The target here is a response regulator receiver domain-containing protein from Caldithrix abyssi. The binder is a 64-residue minibinder. Every structure and every outcome below comes from a structure prediction model; nothing was measured in an assay.

Target sequence: MFNEKTILIVDDDPAILEMISEGLVEHQFRVITASGPEEALDKVKTASLGLALLDLDLGYQKMNGIDLGIRLLEQFPELIIVIMTGYHNIKYAIQAMREFSFHYMIKPFRIDQIISLFERASYELQLKTENQRLKEEIQMLQEEVHRLKKILKEIRPEEANLSVAAREKELRNKIKNKQALNSYQRQKG

Starting design: MSEEDEEELREAEREFEEAYQQYEREFEENDFDDMTEEEEEEFAEKHDELIEAFEEWVLLEEAQ

In silico complex, binder last:
């Protein structure tokens, strides 16, 4: 359930839908197909999605694949959006893809490439979640240190100040060690 | 923006276009059912190289 294996595929070419769907089902994915954005939005009303593979050009004037991806993110904030497109069309979508952090694949491609992208993007999302959890844990520990300093100052002001200084040095060293691989902290400029 | 920056941007675009045309040609010419596992992996890396070339071109365009 953490790794949702349901993939939405939206393309107005039924041969593309069938080919990709059959390939993904062979690799143990559940697949929802749609020929356009309205059908896609209707079919996913009660679904859980891990990835949406959206053709950029859906043949409709109301909504292209990027517009659909934005709508899907409103319902599925952690959904991995992949735009598939040909070389000719990708130039027109550059800004939108960057702004919304969409993934993309340039036609032609194989099913294995879709699966590999899903796995990499899912791992990146997992890492972002763990990084956020660790940042929150660090903040909680820093707040606890601050609370303990206040308590010690109220009980034994001189002794508390010495203990706090020793603790602050230890914590700064731990933070410095965690940041050792981040050269930005050590570079000027 | 200098003329060197403009030339760098055009070269990045041209390099991507040429890489794409080669990738598409190779995709159409290959019979993936006959490929070895090693050949399939090598071809998959070419798509990653296309993405990297496209992203490099986009980064140069943003610097404008």
């Amino acid at each position: 359930m953490f790794n949702e294996k349901t993939i939405l595929i939206v393309d107005d070419d039924p041969a593309i839908l069938e080919m990709i769907s059959e390939g993904l089902v062979e690799h143990q994915f559940r697949v929802i197909t749609a020929s356009g954005p309205e059908e896609a939005l209707d079919k996913v009303k009660t679904a859980s999605l891990g990835l949406a593979l959206l053709d950029l050009d859906l043949g409709y004037q109301k909504m292209n694949g990027i517009d659909l991806g934005i709508r899907l993110l409103e319902q599925f904030p952690e959904l991995i959006i992949v735009i598939m497109t040909g070389y000719h069309n990708i130039k027109y979508a550059i800004q939108a893809m960057r702004e919304f952090s969409f993934h993309y694949m340039i036609k032609p491609f194989r099913i294995d490439q879709i699966i590999s992208l899903f796995e990499r993007a899912s791992y990146e999302l997992q890492l972002k979640t763990e990084n956020q959890r660790l940042k929150e844990e660090i903040q909680m520990l820093q707040e606890e240190v601050h609370r303990l300093k206040k308590i010690l100052k109220e009980i034994r002001p001189e002794e508390a100040n010495l203990s706090v200084a020793a603790r602050e040095k230890e914590l700064r060293n731990k933070i410095k060690n965690k940041q050792a691989l981040n050269s930005y902290q050590r570079q000027k400029g | 923006m200098s003329e060197e920056d403009e030339e760098e941007l055009r070269e990045a675009e041209r390099e991507f276009e040429e890489a794409y045309q080669q990738y598409e040609r190779e995709f159409e010419e290959n019979d993936f059912d006959d490929m070895t596992e090693e050949e399939e992996e090598e071809f998959a890396e070419k798509h990653d190289e296309l993405i990297e070339a496209f992203e490099e071109w986009v980064l140069l365009e943003e610097a404008q």

The starting design lays two helices, joined by a short loop, across a patch of the target that runs from Y87 to Q113. From the binder's first helix, F16, Y20, Y23 and F27 reach a line of target residues: Y87, I106, P108, F109 and R110. From the second, H47, I51, F54, W57 and V58 cover target I90, K91, I94, Y104, M105 and I106. Charged residues sit around the rim. Binder E62 forms a salt bridge with target R98, while binder E40 sits close to target D112, which carries the same charge.

Each trial is compared with the parent, meaning the best design up to that point.

## Trial 1: E24Q

E24 sits on the binder's first helix, where it made only slight contact with target P108. The change to glutamine removes the negative charge and keeps the side chain about the same size.

E24Q is predicted to be harmless, with no real difference from the parent, which stayed as it was. Q24 had no steady contact with the target, and binder F16 gained one with target I90. A residue that contributes so little at the interface probably has little to lose.

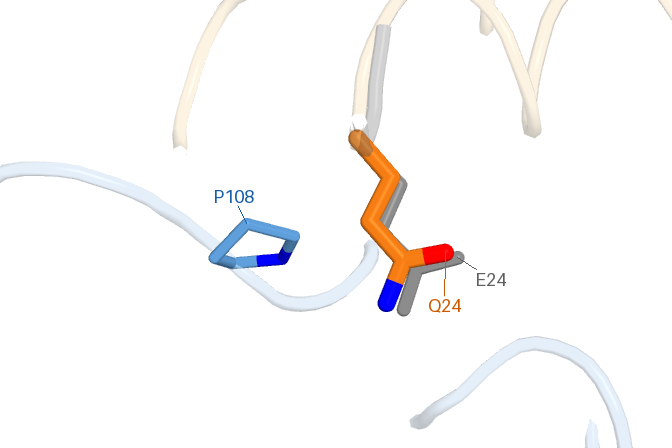
Close-up of E24Q, with the old side chain in gray, the new one in orange and target P108 in blue. Each close-up shows one of several predicted models, with close polar atoms joined by dashes; only those that persist from model to model count as bonds in the text.

## Trial 2: D31P + H47Y

D31 is in the loop between the helices and had no steady contact with the target. H47, on the second helix, lay against target M105 and Q113, and its side chain hydrogen-bonded to the backbone of I106.

Together the two changes are computed to be favorable, and the double variant became the parent. Y47 kept the hydrogen bond to the I106 backbone, P31 touched target R110 lightly, and binder E55 lost its packing against target Y104. The contacts don't explain the gain. Proline can stiffen a loop, which may have helped, but the trial doesn't separate the two changes.

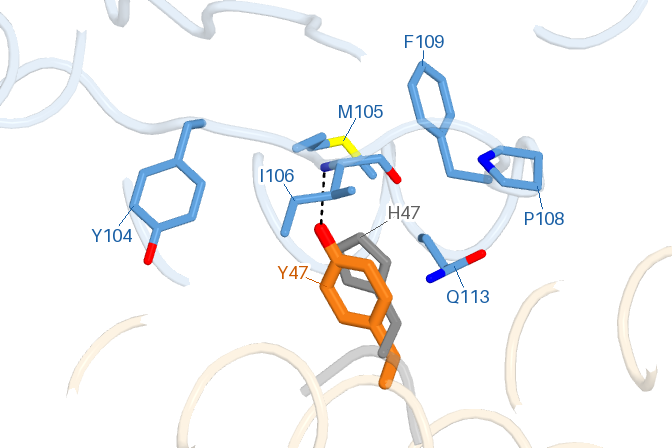
Close-up of H47Y, with target Y104, M105, I106, P108, F109 and Q113.

## Trial 3: F54Y + E61H

F54, on the second helix, was packed among target I90, I94 and Y104. E61, further along that helix, lay against target K91 and formed a salt bridge with it.

The pair is predicted to be harmful, and the parent was kept. Y54 still reached the same three target residues, but H61 had no steady contact. Losing the salt bridge to K91 is a likely part of the cost. The added hydroxyl of Y54, in a largely greasy spot, may be another.

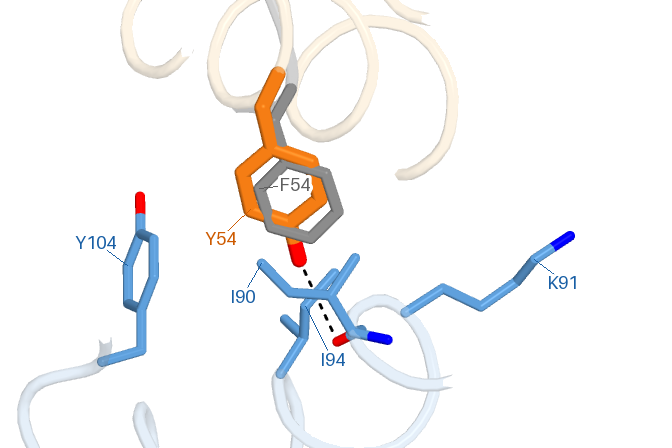
Close-up of F54Y, with target I90, K91, I94 and Y104.

## Trial 4: F27I + F43Q

F27, near the end of the first helix, covered target P108, F109 and R110. F43, on the second helix, rested against R110 from the other side of the loop.

This combination is computed to be unfavorable, so neither change was carried forward. I27 kept P108 and R110 but lost F109, while Q43 swapped its packing on R110 for a hydrogen bond. The likely reason is the loss of two aromatic rings from around R110, though the trial can't say which mattered more.

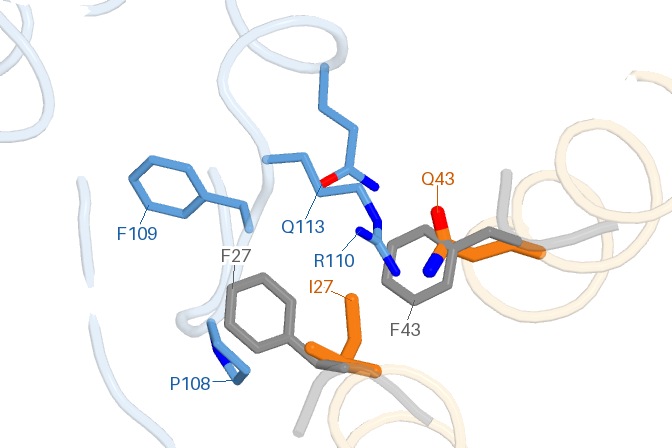
Close-up of F27I and F43Q, with target P108, F109, R110 and Q113.

## Trial 5: L50Y + I51V

L50 and I51 are neighbors on the second helix. L50 touched target I106, and I51 packed against both Y104 and I106.

The pair is predicted to be very harmful, and the parent stood. The model gave no placement of this variant that it was sure of, so its new contacts can't be read. Tyrosine is much bulkier than leucine and may not have fitted at position 50, but that is a guess, and the share due to I51V is unknown.

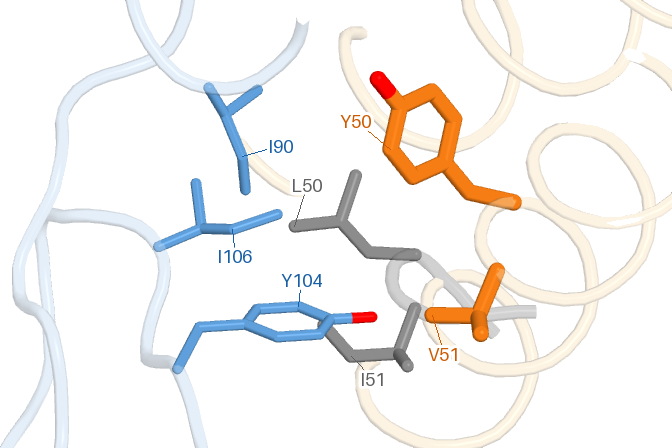
Close-up of L50Y and I51V, with the variant laid onto the earlier design's pose, near target I90, Y104 and I106.

## Trial 6: E62N

E62, near the end of the second helix, formed a salt bridge with target R98. Asparagine is shorter and carries no charge.

On its own, this change is computed to be favorable, and N62 entered the parent. N62 hydrogen-bonded to R98 and packed against it. Elsewhere, binder E13 formed a salt bridge with target K91, F54 reached I106 and W57 reached I90. Giving up one charge pair seems to have been repaid by closer contact across the helices, although why the rest of the binder shifted isn't clear.

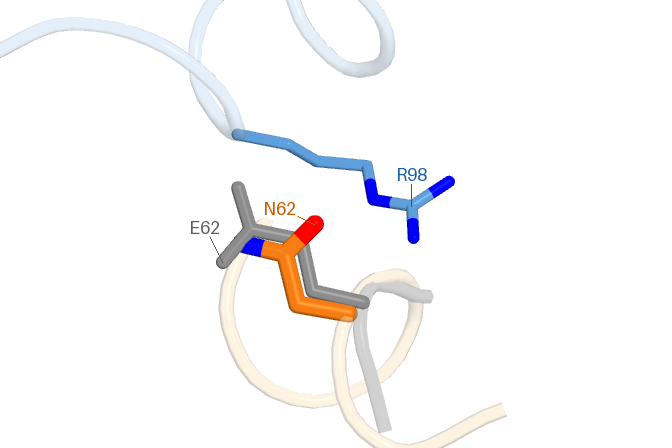
Close-up of E62N, with the old binder laid onto the new pose, near target R98.

## Trial 7: F32E + I51M

F32, in the loop, made slight contact with target R110. I51, on the second helix, packed against target I106.

The two changes together are predicted to be helpful, and both were carried forward. E32 now lay along R110, although it also came near D112, which has the same charge. M51 held on to I106. Binder Y47 gained contacts with target M105 and F109, while L50 lost I106. A negative side chain beside a positive arginine is a sensible match, but the gain can't be assigned to either change.

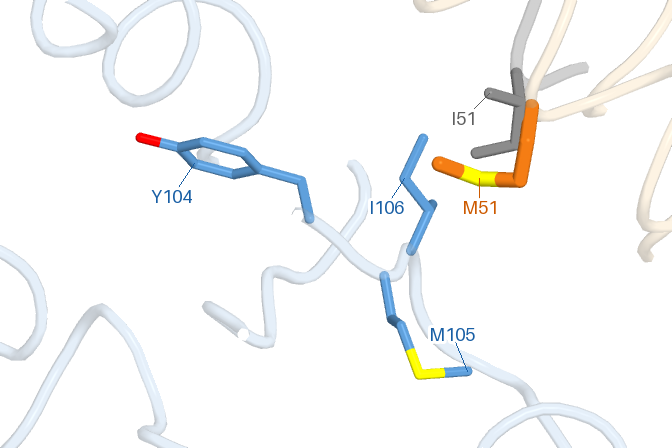
Close-up of I51M, with target Y104, M105 and I106.

## Trial 8: Y20D + F43L

Y20, in the middle of the first helix, packed against target Y87, I106 and P108, and its side chain hydrogen-bonded to the backbone of K107. F43 lay against target R110.

The pair is computed to be highly unfavorable, and the parent was unchanged. The model had no trustworthy pose for the variant, so there are no new contacts to describe. Aspartate puts a small charged group where a large aromatic ring had been, which probably accounts for some of the damage; the part played by F43L is unknown.

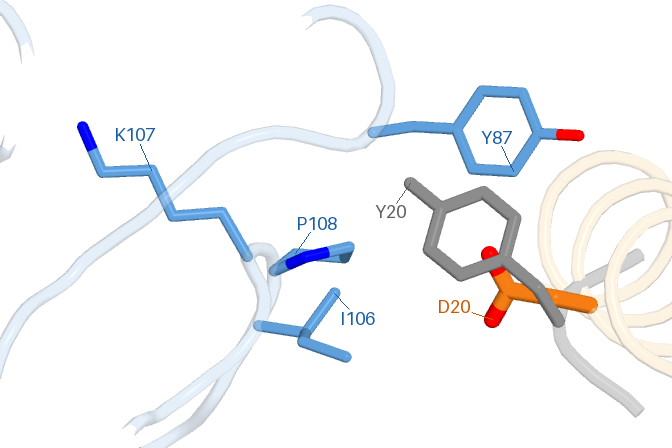
Close-up of Y20D, with the variant laid onto the earlier design's pose, near target Y87, I106, K107 and P108.

## Trial 9: E13Q + W57D

E13, on the first helix, held a salt bridge with target K91. W57, on the second, spread over target I90, K91 and I94.

Making both changes is predicted to be very harmful, and neither was kept. Again the variant had no pose to rely on. W57D replaces a broad greasy surface with a small charge, a poor match for two isoleucines. E13Q also removes the charge that paired with K91, so both changes could have contributed.

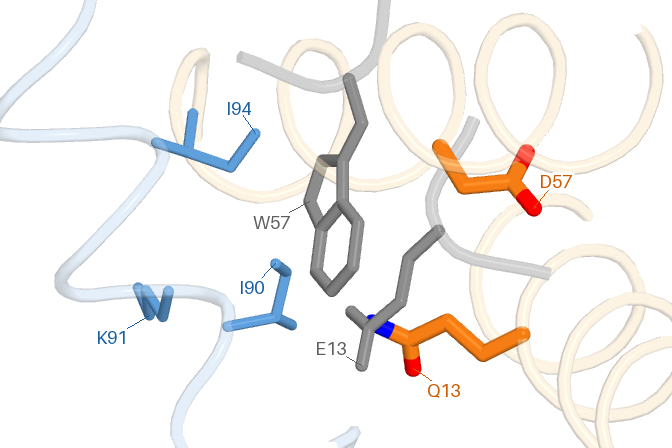
Close-up of W57D and E13Q, with target I90, K91 and I94.

## Trial 10: E17Q + F27L

E17, on the first helix, made light contact with target Y87. F27 still covered target P108, F109 and R110.

The outcome is computed to be unfavorable, and the parent stayed in place. Q17 actually packed better against Y87, whereas L27 kept only P108. The lost contacts at position 27 are the likelier cause, since leucine has no ring to spread over F109 and R110.

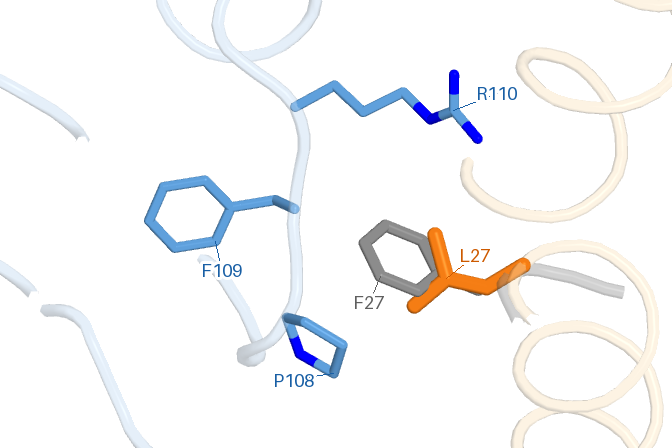
Close-up of F27L, with target P108, F109 and R110.

## Trial 11: F27L + V58F

The same change at position 27 came back with a new partner. V58, on the second helix, packed against target I94 and M97.

This pair, too, is predicted to be harmful, and the parent was retained. L27 again kept only P108. F58 held I94 and M97 and added F100, but binder Y20 lost P108 and F54 lost M97. The larger ring may have disturbed its surroundings, though F27L could account for much of the result.

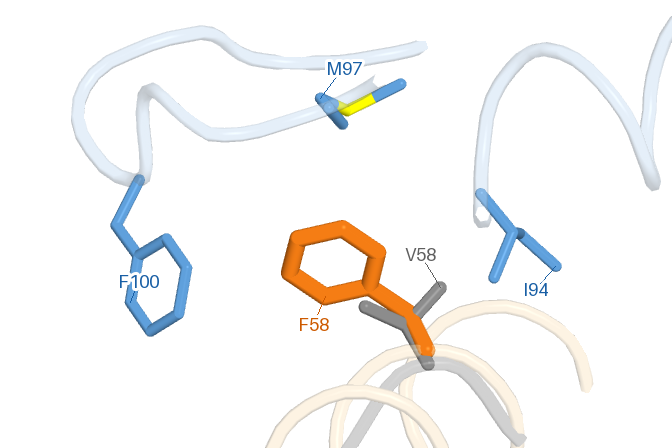
Close-up of V58F, with target I94, M97 and F100.

## Trial 12: Y20N + E32D

Y20 had its packing on target Y87, I106 and P108 and its hydrogen bond to the K107 backbone. E32 lay along target R110, near the like-charged D112.

Taken together, the changes are computed to be unfavorable, so the parent remained. D32 formed a salt bridge with R110, and binder N62 hydrogen-bonded to R98. N20, however, made only faint contact with Y87 and I106. The added polar contacts apparently didn't make up for the lost tyrosine.

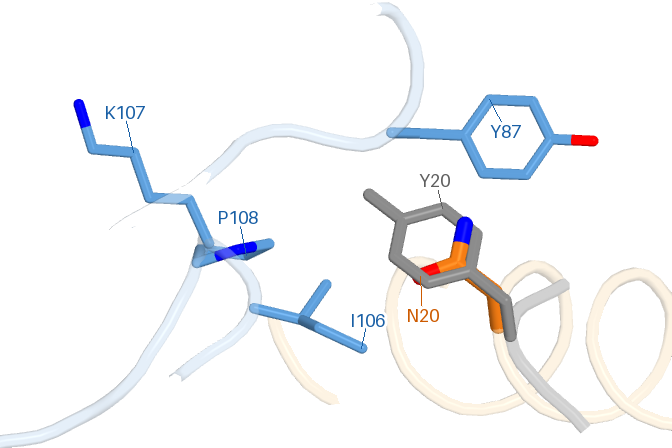
Close-up of Y20N, with target Y87, I106, K107 and P108.

## Trial 13: P31N + Y47N

P31, in the loop, grazed target R110. Y47 packed against target M105, F109 and Q113 and hydrogen-bonded to the I106 backbone.

The double change is predicted to be very harmful, and it was dropped. N47 kept the hydrogen bond but lost all the packing, and N31 had no steady contact. Binder Y23 gained a hydrogen bond to target Q113, while Y20 lost P108. The missing ring at position 47 is a reasonable suspect, but losing the loop proline may also have hurt.

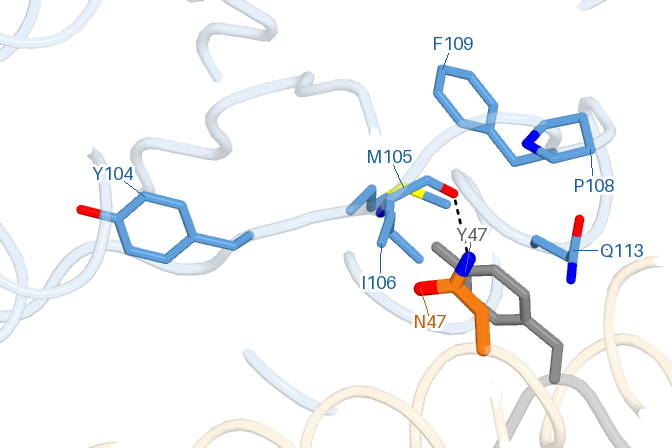
Close-up of Y47N, with target Y104, M105, I106, P108, F109 and Q113.

## Trial 14: Y20Q + E61K

Y20 had the same contacts as before. E61, on the second helix, now packed against target I94.

Together these changes are computed to be highly unfavorable, and the parent was not replaced. Q20 touched I106, K107 and P108 only weakly. K61 kept I94, but binder E13 lost its salt bridge with target K91. Glutamine can't replace the aromatic surface, and a new positive charge in the region of K91 may have added to the harm.

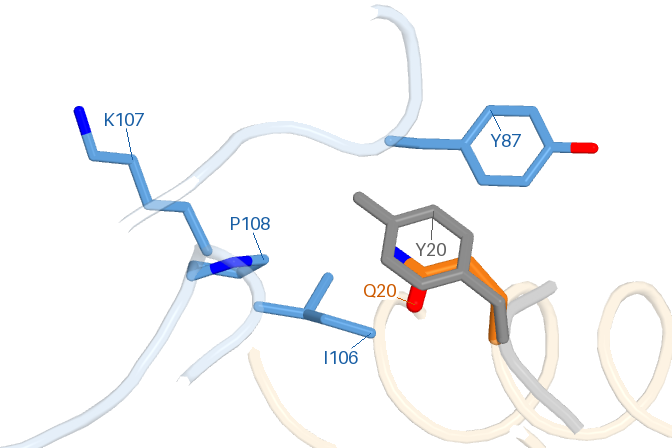
Close-up of Y20Q, with target Y87, I106, K107 and P108.

## Trial 15: Y20L + F27W

This trial changed two aromatic residues of the first helix: Y20, with its contacts to Y87, I106, P108 and the K107 backbone, and F27, with its cover over P108, F109 and R110.

The pair is predicted to be harmful, and the parent was kept. W27 held all three of its target contacts, but L20 kept only Y87. Binder E32 gained a salt bridge with R110, and L50 regained I106. The shortfall fits the loss at position 20, where leucine is greasy but has neither ring nor hydroxyl. W27 isn't cleared by this, as it was never tried alone.

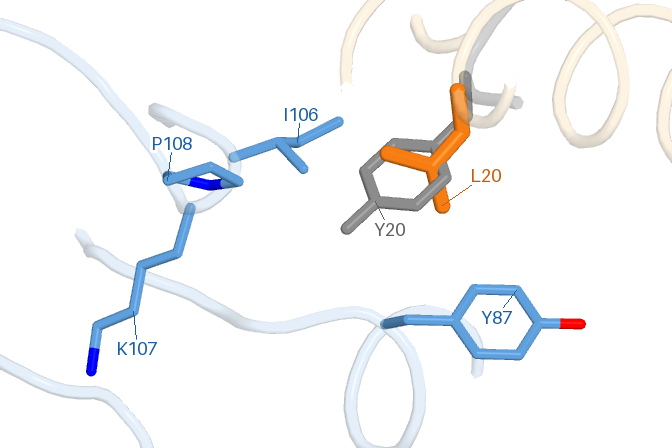
Close-up of Y20L, with target Y87, I106, K107 and P108.

## Trial 16: E40R + V58A

E40, on the second helix, sat close to target D112, negative facing negative. V58 packed against target I94 and M97.

This combination is computed to be favorable, and both changes joined the parent. R40 formed a salt bridge with D112, A58 still met I94 and M97, and the side chain of N62 hydrogen-bonded to the backbone of I94. Turning a repulsion into an attraction is the simplest explanation, with an unknown contribution from the smaller residue at position 58.

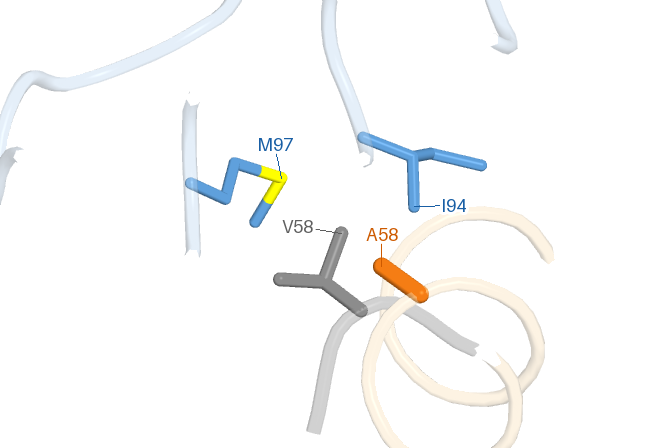
Close-up of V58A, with target I94 and M97.

## Trial 17: Y20A + E61D

Y20 packed against target Y87 and I106 and bonded to the K107 backbone. E61 lay against target I94.

The two changes are predicted to be very harmful, and the parent held. A20 kept only Y87, and D61 made slight contact with R98 in place of I94. Binder R40 also lost its salt bridge with D112, and W57 lost I90. Alanine leaves most of the tyrosine's space empty, which probably loosened the fit, though E61D may share the blame.

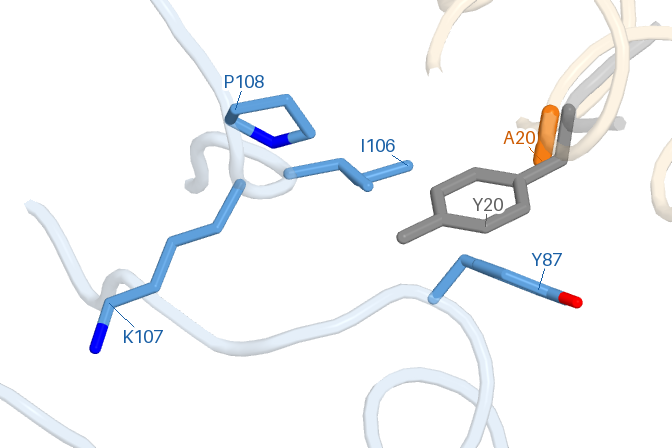
Close-up of Y20A, with target Y87, I106, K107 and P108.

## The final design

The best design overall was therefore the one from trial 16, which carries D31P, E32 in place of F32, E40R, H47Y, I51M, V58A and E62N. It is computed to be far more favorable than the start.

Final design: MSEEDEEELREAEREFEEAYQQYEREFEENPEDDMTEEEREEFAEKYDELMEAFEEWALLENAQ

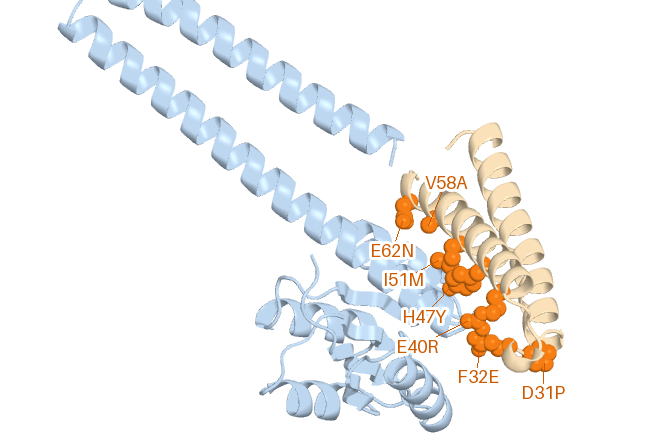
The whole final complex, with the target in pale blue, the binder in pale orange and the side chains that differ from the start as orange spheres.

## What this target wants from a binder

The predictions favor a greasy, largely aromatic core with matched charges around it.

On the first helix, position 20 wants tyrosine. Aspartate, asparagine, glutamine, leucine and alanine all appeared in harmful pairs, and every one with a readable pose lost the hydrogen bond to the K107 backbone. Position 27 favors phenylalanine over P108, F109 and R110. Isoleucine and leucine covered less, while tryptophan kept the contacts but remains untested alone.

On the second helix, F54 and W57 cover I90 and I94, and Y47 adds packing on M105 and F109. Methionine is accepted at 51, and alanine at 58. Phenylalanine at 43 looks worth keeping beside R110. These readings are less certain, because the changes there came in pairs.

Charges should oppose the target's: a positive residue at 40 for D112, and negative ones at 13 for K91 and at 32 for R110. Opposite charge isn't everything, though, since asparagine at 62, tested alone, was predicted to be better than glutamate beside R98. Glutamate at 61 also seems best left alone, as histidine, lysine and aspartate all came in harmful pairs.

The main things to avoid are small or polar replacements for the central aromatics, extra bulk at position 50, and a negative charge facing D112 from position 40.